The target is a bacterial AMP-binding enzyme.

Target sequence: PEGRLIVEGRSKDVINRGGEKIPVEEIENLLLGHPLIRDVALVALADELLGERSCACVLAHGEQVDLASINAWLRERGLAAYKLPDRLQVLREFPLTRLGKVNRKALAEQVLAL

Starting nanobody, numbered sequentially along the chain: QVQLVESGGSLVQPGGSLRLSCAASGRTDSIILTGWFRQAPGKEREFVAAINWDGDYANYADSAKGRFTLSRDNTKNTVYLQMNSLKPDDTAVYYCAARGPRRYRGYLYGFDYWGQGTQVTVSS

A model of the two together, with the target as the first chain:
Amino acid sequence: PEGRLIVEGRSKDVINRGGEKIPVEEIENLLLGHPLIRDVALVALADELLGERSCACVLAHGEQVDLASINAWLRERGLAAYKLPDRLQVLREFPLTRLGKVNRKALAEQVLAL
Amino acid sequence: QVQLVESGGSLVQPGGSLRLSCAASGRTDSIILTGWFRQAPGKEREFVAAINWDGDYANYADSAKGRFTLSRDNTKNTVYLQMNSLKPDDTAVYYCAARGPRRYRGYLYGFDYWGQGTQVTVSS
């Protein structure tokens, strides 16, 4: 309903961050190996400078994670620096579709509202 | 595709210790995270601890911190939960769980594979 257009990434999709192709599934899979992370969805956020920026939306097991710590985790596991998430958003739950899948469009809209 | 078998659950007195084991078999090369959950009578299943497959980082629920330790034996595809200073409140069925690569389907509490559970009873 807002004037912003969000292109939801699928698990096999990429985020086009200023011409760089950011592989969503690769990054999500690395983060899913992190013991503090219960679940993750990497979403594209519309960005006036880059076209899109990436946001790692995470559900956590109690302890707070921050962007620097998840990016260190990713670098230690071989992720190239240009692929690192631009933002982190910790949530208590993800919006779901009727089929129980993460509603990435709704999630991106929630993140952009702040 | 992954099978998990827990063992080591027993009756123990308060203050005692137990070591639970979770042996993984099948497509174990796809496992990226393992963990333990527990379910007491009349309560919902709750997170206890998780350890990454490399075995170098673990996360614990508040109720387990300082008393429980996860470890992994890389050569045996086995995860251990060492439980010390056990309390009656720790009485529950303990379930081993494992996470594989993301697939387009729902999974329980963020984990794809589950064992049958092993009973831990802490009672005088």
């Amino acid at each position: 309903p807002e004037g912003r257009l969000i292109v939801e990434g699928r698990s096999k999709d990429v985020i086009n961050r200023g011409g760089e192709k950011i592989p969503v599934e690769e990054i999500e899979n690395l983060l899913l190996g992190h013991p503090l992370i219960r679940d993750v969805a990497l979403v594209a956020l519309a960005d006036e400078l880059l076209g899109e920026r990436s946001c790692a939306c995470v559900l956590a097991h109690g302890e707070q994670v921050d962007l620097a710590s998840i990016n260190a985790w990713l670098r230690e596991r071989g992720l190239a620096a240009y692929k690192l998430p631009d933002r982190l958003q910790v949530l208590r739950e993800f919006p779901l579709t009727r089929l129980g899948k993460v509603n990435r469009k709704a999630l991106a809209e929630q993140v952009l509202a702040l | 595709q992954v099978q998990l078998v827990e063992s080591g659950g027993s009756l123990v007195q308060p203050g005692g210790s137990l070591r639970l084991s979770c042996a993984a078999s099948g497509r174990t090369d796809s496992i990226i995270l393992t963990g333990w959950f527990r379910q007491a009578p009349g309560k919902e299943r709750e997170f206890v601890a998780a350890i990454n497959w490399d075995g170098d980082y673990a996360n614990y629920a508040d109720s387990a911190k300082g008393r429980f330790t996860l470890s992994r034996d890389n050569t045996k595809n086995t995860v251990y939960l060492q439980m010390n200073s056990l309390k009656p409140d720790d009485t529950a069925v303990y379930y081993c769980a494992a996470r594989g690569p993301r697939r387009y389907r729902g999974y329980l509490y963020g984990f794809d594979y589950w064992g049958q559970g092993t009973q831990v009873t802490v009672s005088s």

All structures and effects on binding described here are computed predictions, not measurements.

## Trial 1: N52Q + N59M

With N52Q + N59M, the binder is predicted to hold the target less firmly. In the parent sequence, CDR2 residue Asn52 rests against target Pro35 and Trp73, while binder Asn59 touches target Pro35 and Leu36 and hydrogen bonds to the proline's backbone. The variant cannot be placed reliably. Longer side chains may fit poorly here, but neither mutation is tested alone.

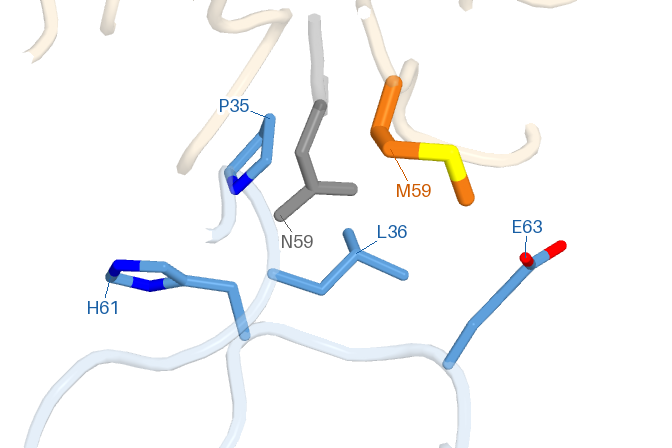
N59M is shown with the old side chain in gray, the new one in orange, and target Pro35, Leu36, His61 and Glu63 in blue. Throughout, dashed lines are the polar contacts of just the one model drawn; only those that persist from model to model count as bonds in the text.

## Trial 2: R99L

Compared with the parent sequence, the binder carrying R99L shows a large loss of predicted affinity. Arg99 in CDR3 hydrogen bonds to the backbone of target Leu32, Ile37 and Arg38. Leucine offers a hydrocarbon surface but no side-chain hydrogen-bond donor, which probably explains why no convincing complex emerges.

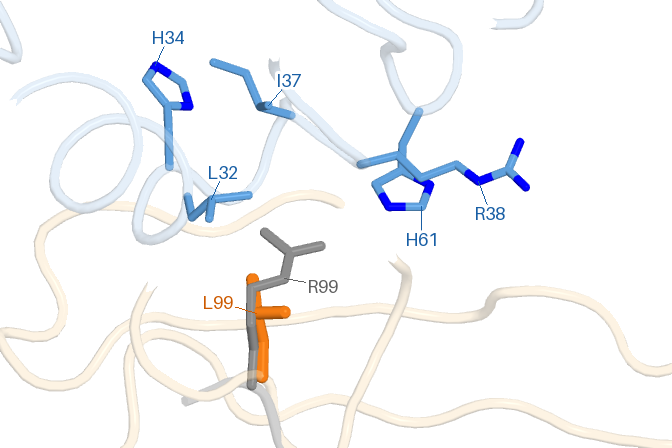
R99L is overlaid on the parent's pose beside target Leu32, Ile37 and Arg38.

## Trial 3: I32Y + N52F

Predicted affinity for the I32Y + N52F variant drops sharply. Binder Ile32, in CDR1, lies against target Leu32 and Gly33, and binder Asn52 against target Pro35 and Trp73. Aromatic rings may be too bulky this close to the target, though the variant's placement is uncertain and either mutation could be responsible.

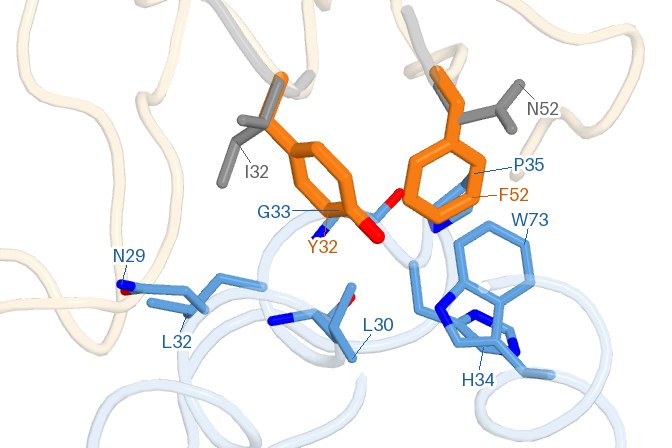
I32Y + N52F is overlaid on the parent's pose near target Leu32, Gly33, Pro35 and Trp73.

## Trial 4: R102Y

With R102Y, the binder is expected to grip the target less firmly. Arg102 in CDR3 forms a salt bridge with target Asp39, which neutral tyrosine cannot reproduce. Losing that charge pair is a plausible cause, although there is no dependable structure of the variant to confirm it.

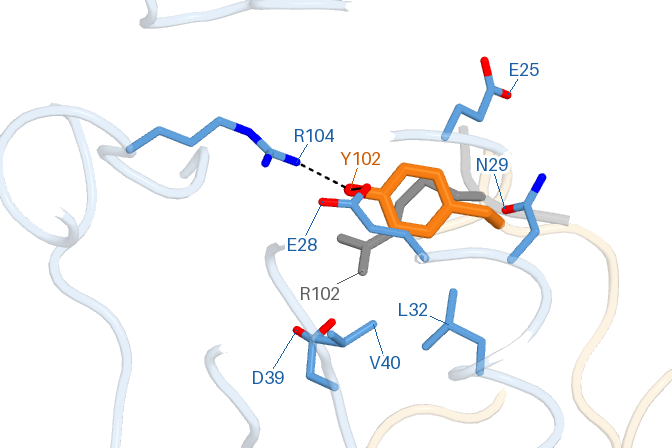
R102Y is shown with target residues including Glu28, Leu32 and Asp39.

## Trial 5: Y104G

Relative to the parent sequence, the binder carrying Y104G shows a gain in predicted affinity. Tyr104 in CDR3 only grazes target Arg10, and glycine makes no consistent contact, so direct interactions do not explain the gain. Glycine might let the loop adopt a more suitable shape. Y104G is carried forward.

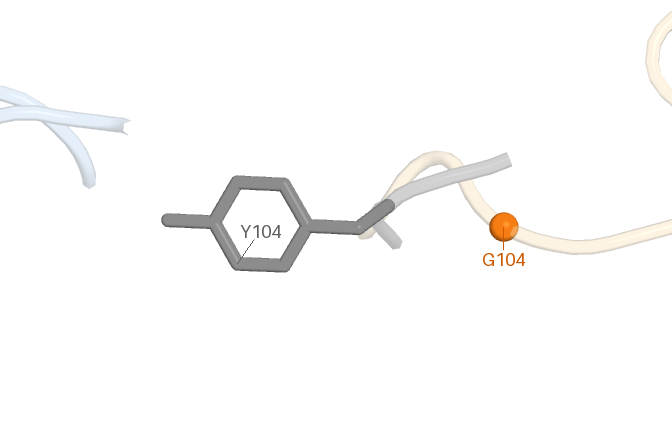
Y104G is shown with the old binder overlaid on the new pose and no target residue close enough to draw.

## Trial 6: L33I + Y107R + G110F

Predicted affinity for the L33I + Y107R + G110F variant falls steeply. In the parent, CDR1 residue Leu33 sits on target Pro35, while in CDR3, Tyr107 hydrogen bonds to target Asp39 and Gly110 brushes target Arg38. The variant has no well-defined binding mode. Branching, charge and bulk all change together, so the cause cannot be assigned.

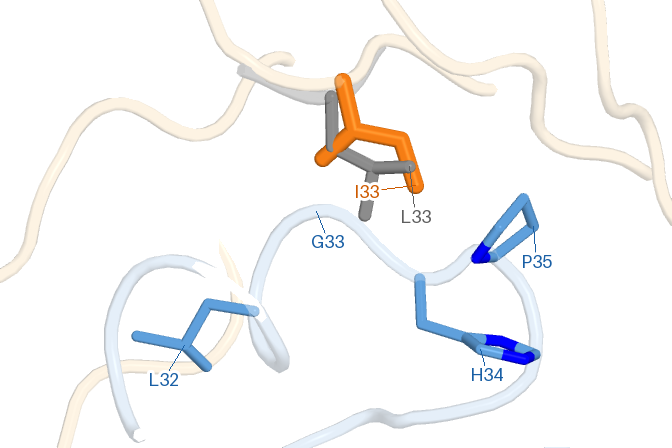
L33I is shown beside target Leu32, Gly33, His34 and Pro35.

## Trial 7: A58T

With A58T, the binder is predicted to hold the target more weakly. This CDR2 position only skims target Pro35, whether alanine or threonine. Elsewhere, binder Arg102 gains packing against target Leu32, so the contacts offer no clear reason for the loss.

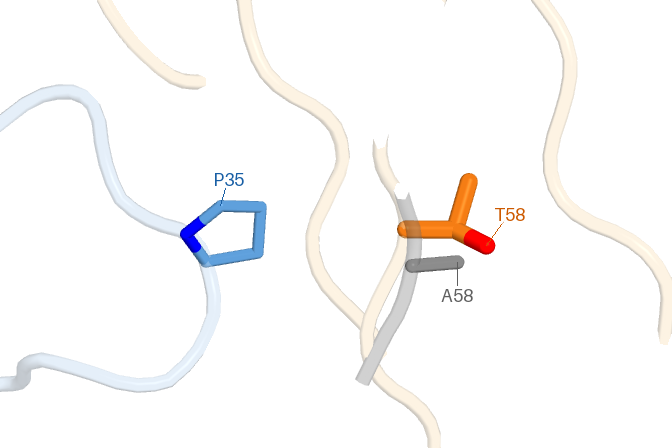
A58T is shown next to target Pro35.

## Trial 8: N59H + R99K

Against the parent sequence, the binder carrying N59H + R99K shows a large loss of computed affinity. Both original residues hydrogen bond to the target's backbone: binder Asn59 at Pro35, and binder Arg99 at Leu32, Ile37 and Arg38. Histidine introduces a ring, while lysine keeps the positive charge on a smaller group. The variant cannot be positioned with confidence, and this trial does not separate the two effects.

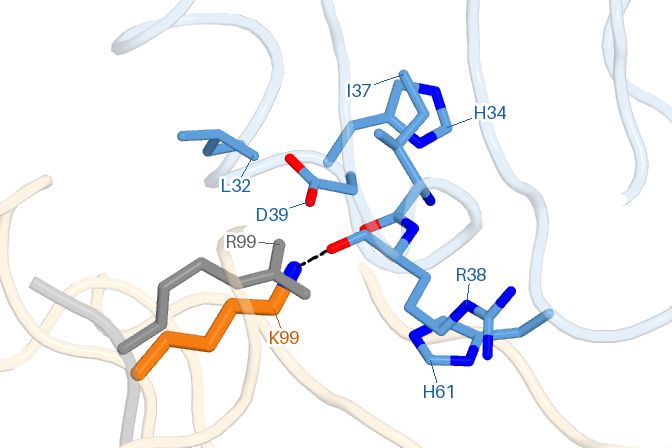
R99K is shown among target Leu32, Ile37, Arg38 and Asp39.

## Trial 9: Y57E + F111Y

Predicted affinity for the Y57E + F111Y variant goes up. Tyr57 in CDR2 lies across target His34, Pro35, Leu36 and Trp73. Glutamate keeps the Trp73 contact and forms a salt bridge with target Arg77, though it also approaches the like charge of target Glu76. In CDR3, Phe111 lightly touches target His61, and tyrosine remains marginal, near target Pro35 and His61.

The binder also shifts. Its framework residues Phe37 and Phe47 gain contact with target His61 and Leu36, respectively. Binder Asn52 trades packing on target Pro35 for a hydrogen bond to the backbone of target Gly33, and binder Ile32 loses its packing on target Leu32 and Gly33. The salt bridge and new seating may both help, but neither mutation is isolated. Both are carried forward.

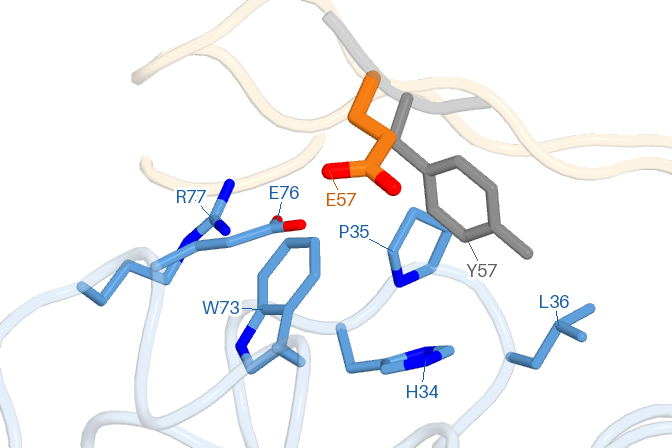
Y57E is shown with target residues including Pro35, Trp73, Glu76 and Arg77.

## Trial 10: N52I + G106F

With N52I + G106F, the binder is predicted to hold the target far less firmly. Isoleucine cannot make the side-chain hydrogen bond from binder Asn52 to target Gly33. Gly106 in CDR3 pairs backbone to backbone with target Val102, an arrangement that phenylalanine could distort. Either change might account for the lack of a credible complex.

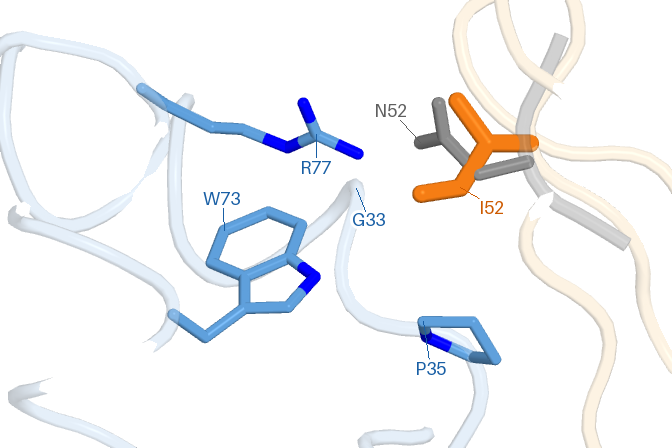
N52I is shown near target Gly33, Pro35, Trp73 and Arg77.

## Trial 11: I32Q + N59Y + Y111T

Compared with the parent sequence, the binder carrying I32Q + N59Y + Y111T shows a steep loss of predicted affinity. Binder Ile32 and Tyr111 make only glancing contacts in this parent, whereas binder Asn59 nestles against target Pro35 and Leu36. Tyrosine could crowd that spot, but the variant's geometry is unresolved and the other mutations may contribute.

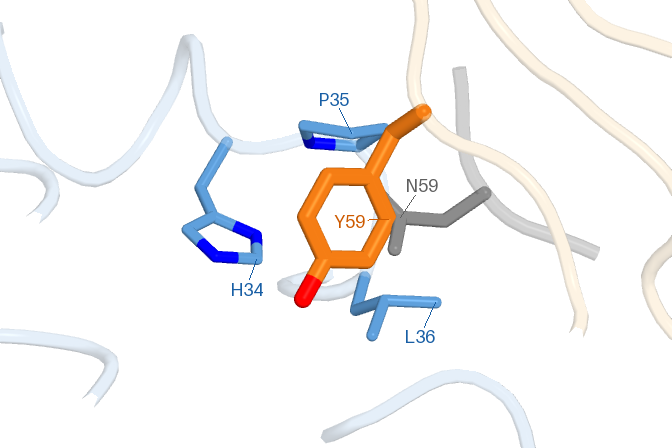
N59Y is shown beside target His34, Pro35 and Leu36.

## Trial 12: N52Y

Predicted affinity for the N52Y variant goes down sharply. Binder Asn52 hydrogen bonds to the backbone of target Gly33 while touching target Trp73, and with tyrosine no reliable bound arrangement is found. This single mutation suggests that the site needs a compact polar side chain, consistent with the losses in combinations containing glutamine, phenylalanine or isoleucine here.

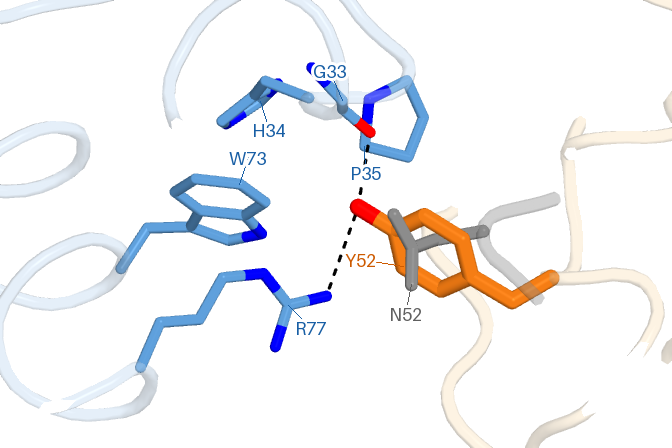
N52Y is shown with target residues including Gly33, Pro35 and Trp73.

## Trial 13: E57W + R105E

With E57W + R105E, the binder's modelled hold on the target is much weaker. In the parent, binder Glu57 pairs with target Arg77, while CDR3 residue Arg105 pairs with target Asp13 and leans on target Glu25. Tryptophan removes the first charge, and glutamate reverses the second near acidic residues. Poorer charge matching is a reasonable inference, though the variant yields no trustworthy structure.

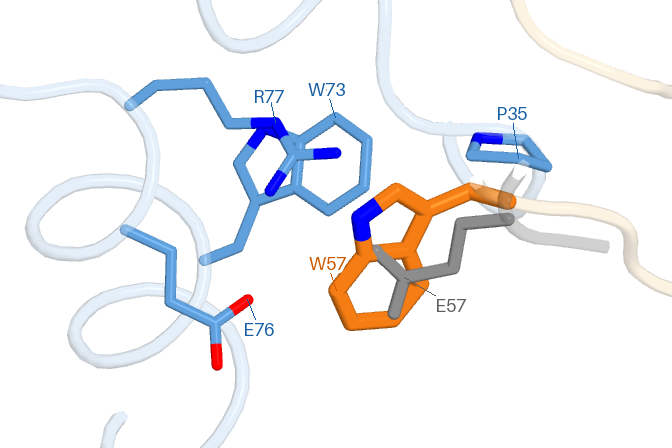
E57W is shown near target Pro35, Trp73, Glu76 and Arg77.

## Trial 14: R99K + P101I + Y109P

Relative to the parent sequence, the binder carrying R99K + P101I + Y109P shows a large gain in predicted affinity. All three mutations lie in CDR3. Lys99 preserves arginine's hydrogen bonds to the backbone of target Leu32, Ile37 and Arg38, and adds packing on Arg38. Binder Ile101 reaches target Asn29, where proline had no lasting contact. Binder Pro109 settles on hydrophobic target Leu96 and Val102, replacing tyrosine's packing on target Leu32 and its backbone hydrogen bond to target Asp39.

Nearby, binder Arg102 exchanges a salt bridge with target Glu28 for one with Asp39, gains a backbone hydrogen bond to target Asn29, and escapes the like charge of target Arg104. Binder Gly106 loses its backbone pairing with target Val102. The loop as a whole seems to fit better, with no single mutation shown to be responsible. Lysine's acceptance here points toward N59H as the problem in trial 8, although the background differs. All three mutations are carried forward.

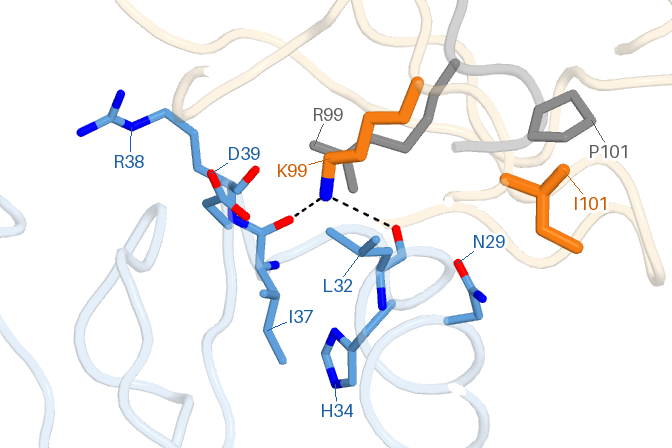
R99K + P101I is shown with target residues including Asn29, Leu32, Ile37 and Arg38.

## Trial 15: A50I + R105Y + G110L

Predicted affinity for the A50I + R105Y + G110L variant falls a long way. Ala50 in CDR2 sits against target Pro35, binder Arg105 has no stable partner in this parent, and the backbone of binder Gly110 hydrogen bonds to target Asp39. Enlarging either small residue could crowd the interface, but the variant's position is too uncertain to tell.

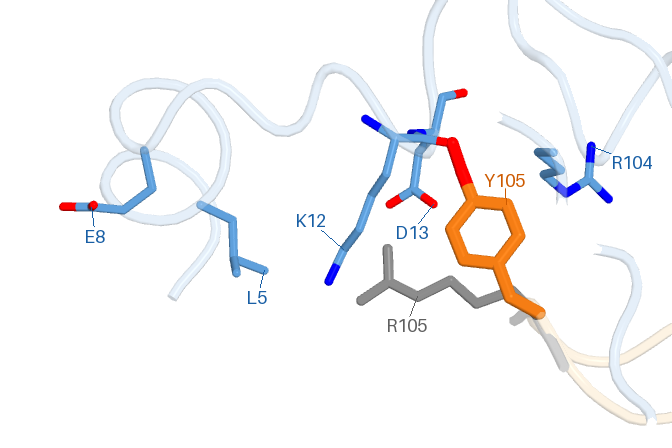
R105Y is shown near target Glu8, Lys12, Asp13 and Arg104.

## Trial 16: G110L

With G110L alone, the binder is expected to hold the target far less firmly. Glycine brings the CDR3 backbone within hydrogen-bonding reach of target Asp39, and leucine probably obstructs that approach or alters the loop. No clear binding mode remains. This mutation could by itself account for the loss in trial 15, though that does not clear the other two.

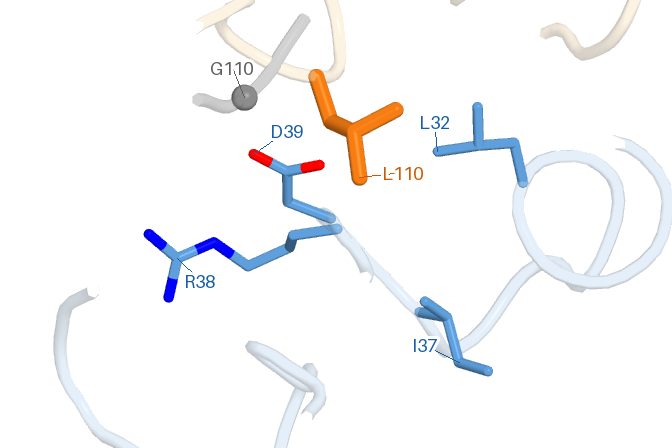
G110L is shown beside target Leu32, Ile37, Arg38 and Asp39.

## Trial 17: G110R

Against the parent sequence, the binder carrying G110R shows a large loss of computed affinity. Arginine could in principle pair with target Asp39, the partner of the glycine backbone, yet no dependable complex appears. Since both hydrophobic and charged replacements fare badly, the constraint is probably space or backbone shape.

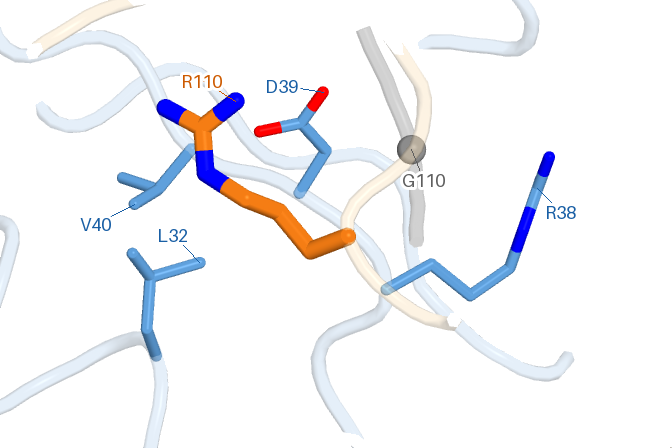
G110R is shown beside target Leu32, Arg38, Asp39 and Val40.

## Trial 18: I32N

Predicted affinity for the I32N variant drops steeply. Like isoleucine, the new CDR1 asparagine touches target Leu32, and it adds a hydrogen bond to the backbone of target Asn29. However, binder Asn52 loses its bond to target Gly33, and binder Lys99 loses both its hydrogen bond and its packing with target Arg38. The new polar contact appears to come at the expense of more valuable ones.

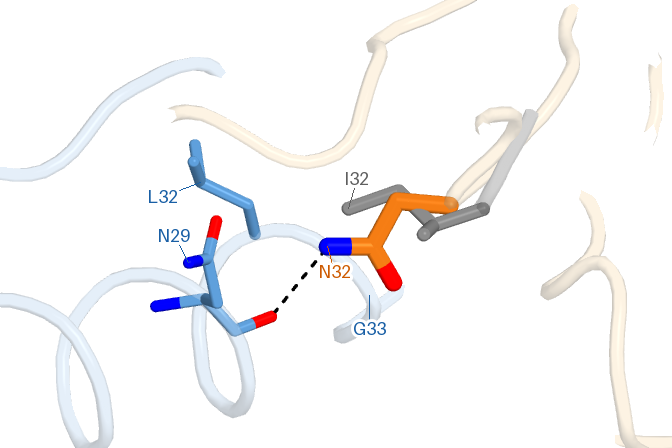
I32N is shown with target Asn29, Leu32 and Gly33.

## Trial 19: L33R

With L33R, the binder is predicted to grip the target much less firmly. Leu33 in CDR1 covers target Gly33 and Pro35, a patch suited to a nonpolar side chain. A long, charged arginine is probably costly to bury there, and the variant has no reliable placement.

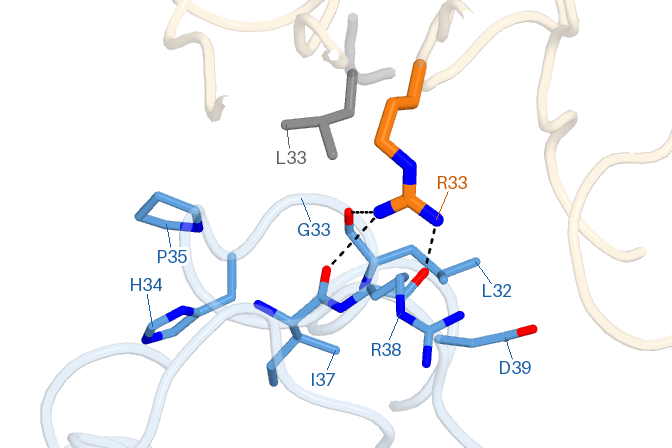
L33R is shown with target residues including Gly33, Pro35 and Arg38.

## The best design and what the predictions favor

The best design carries Y57E + R99K + P101I + Y104G + Y109P + F111Y, from trials 5, 9 and 14. Its predicted binding is far stronger than that of the starting nanobody, and its interface is modelled with confidence.

Final sequence: QVQLVESGGSLVQPGGSLRLSCAASGRTDSIILTGWFRQAPGKEREFVAAINWDGDEANYADSAKGRFTLSRDNTKNTVYLQMNSLKPDDTAVYYCAAKGIRRGRGYLPGYDYWGQGTQVTVSS

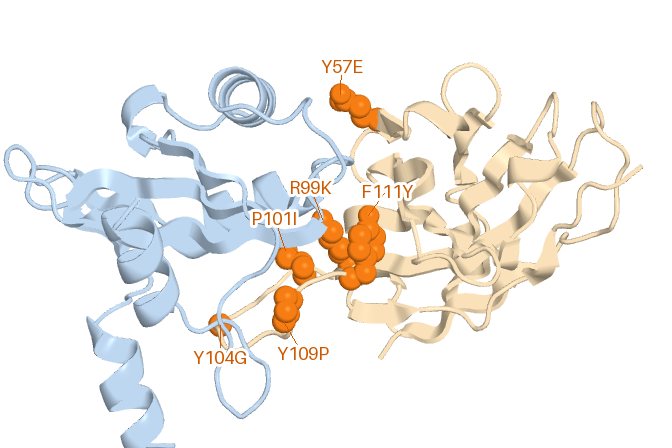
The final complex is shown with the target in pale blue, the binder in pale orange, and side chains that differ from the start as orange spheres.

The predictions favor a binder that fits closely around the target's stretch from Leu32 to Asp39 and hydrogen bonds to its exposed backbone. That calls for a long, positive donor at binder position 99, lysine or arginine, and a compact asparagine at 52. Around these, binder Ile32 covers target Leu32, binder Leu33, Ala50 and Asn59 surround target Pro35, and framework Phe37 and Phe47 meet target His61.

The favored designs also match charges, with binder Glu57 facing target Arg77 and binder Arg102 facing target Asp39. In CDR3, nonpolar Ile101 reaches target Asn29, and Pro109 reaches target Leu96 and Val102. The support for binder positions 57, 101 and 109 comes only from combined mutations. Glycine is preferred over tyrosine at binder position 104, and over every replacement tried at 110, where the backbone bonds to target Asp39.

The predictions argue against added bulk at binder positions 52 and 110, polar or charged replacements at 32 and 33, and removal of the positive charge at 99 or 102. Larger residues at 59 are also suspect, though they appear only in combinations. A new hydrogen bond is unlikely to help if it disturbs the existing ones to the target's backbone.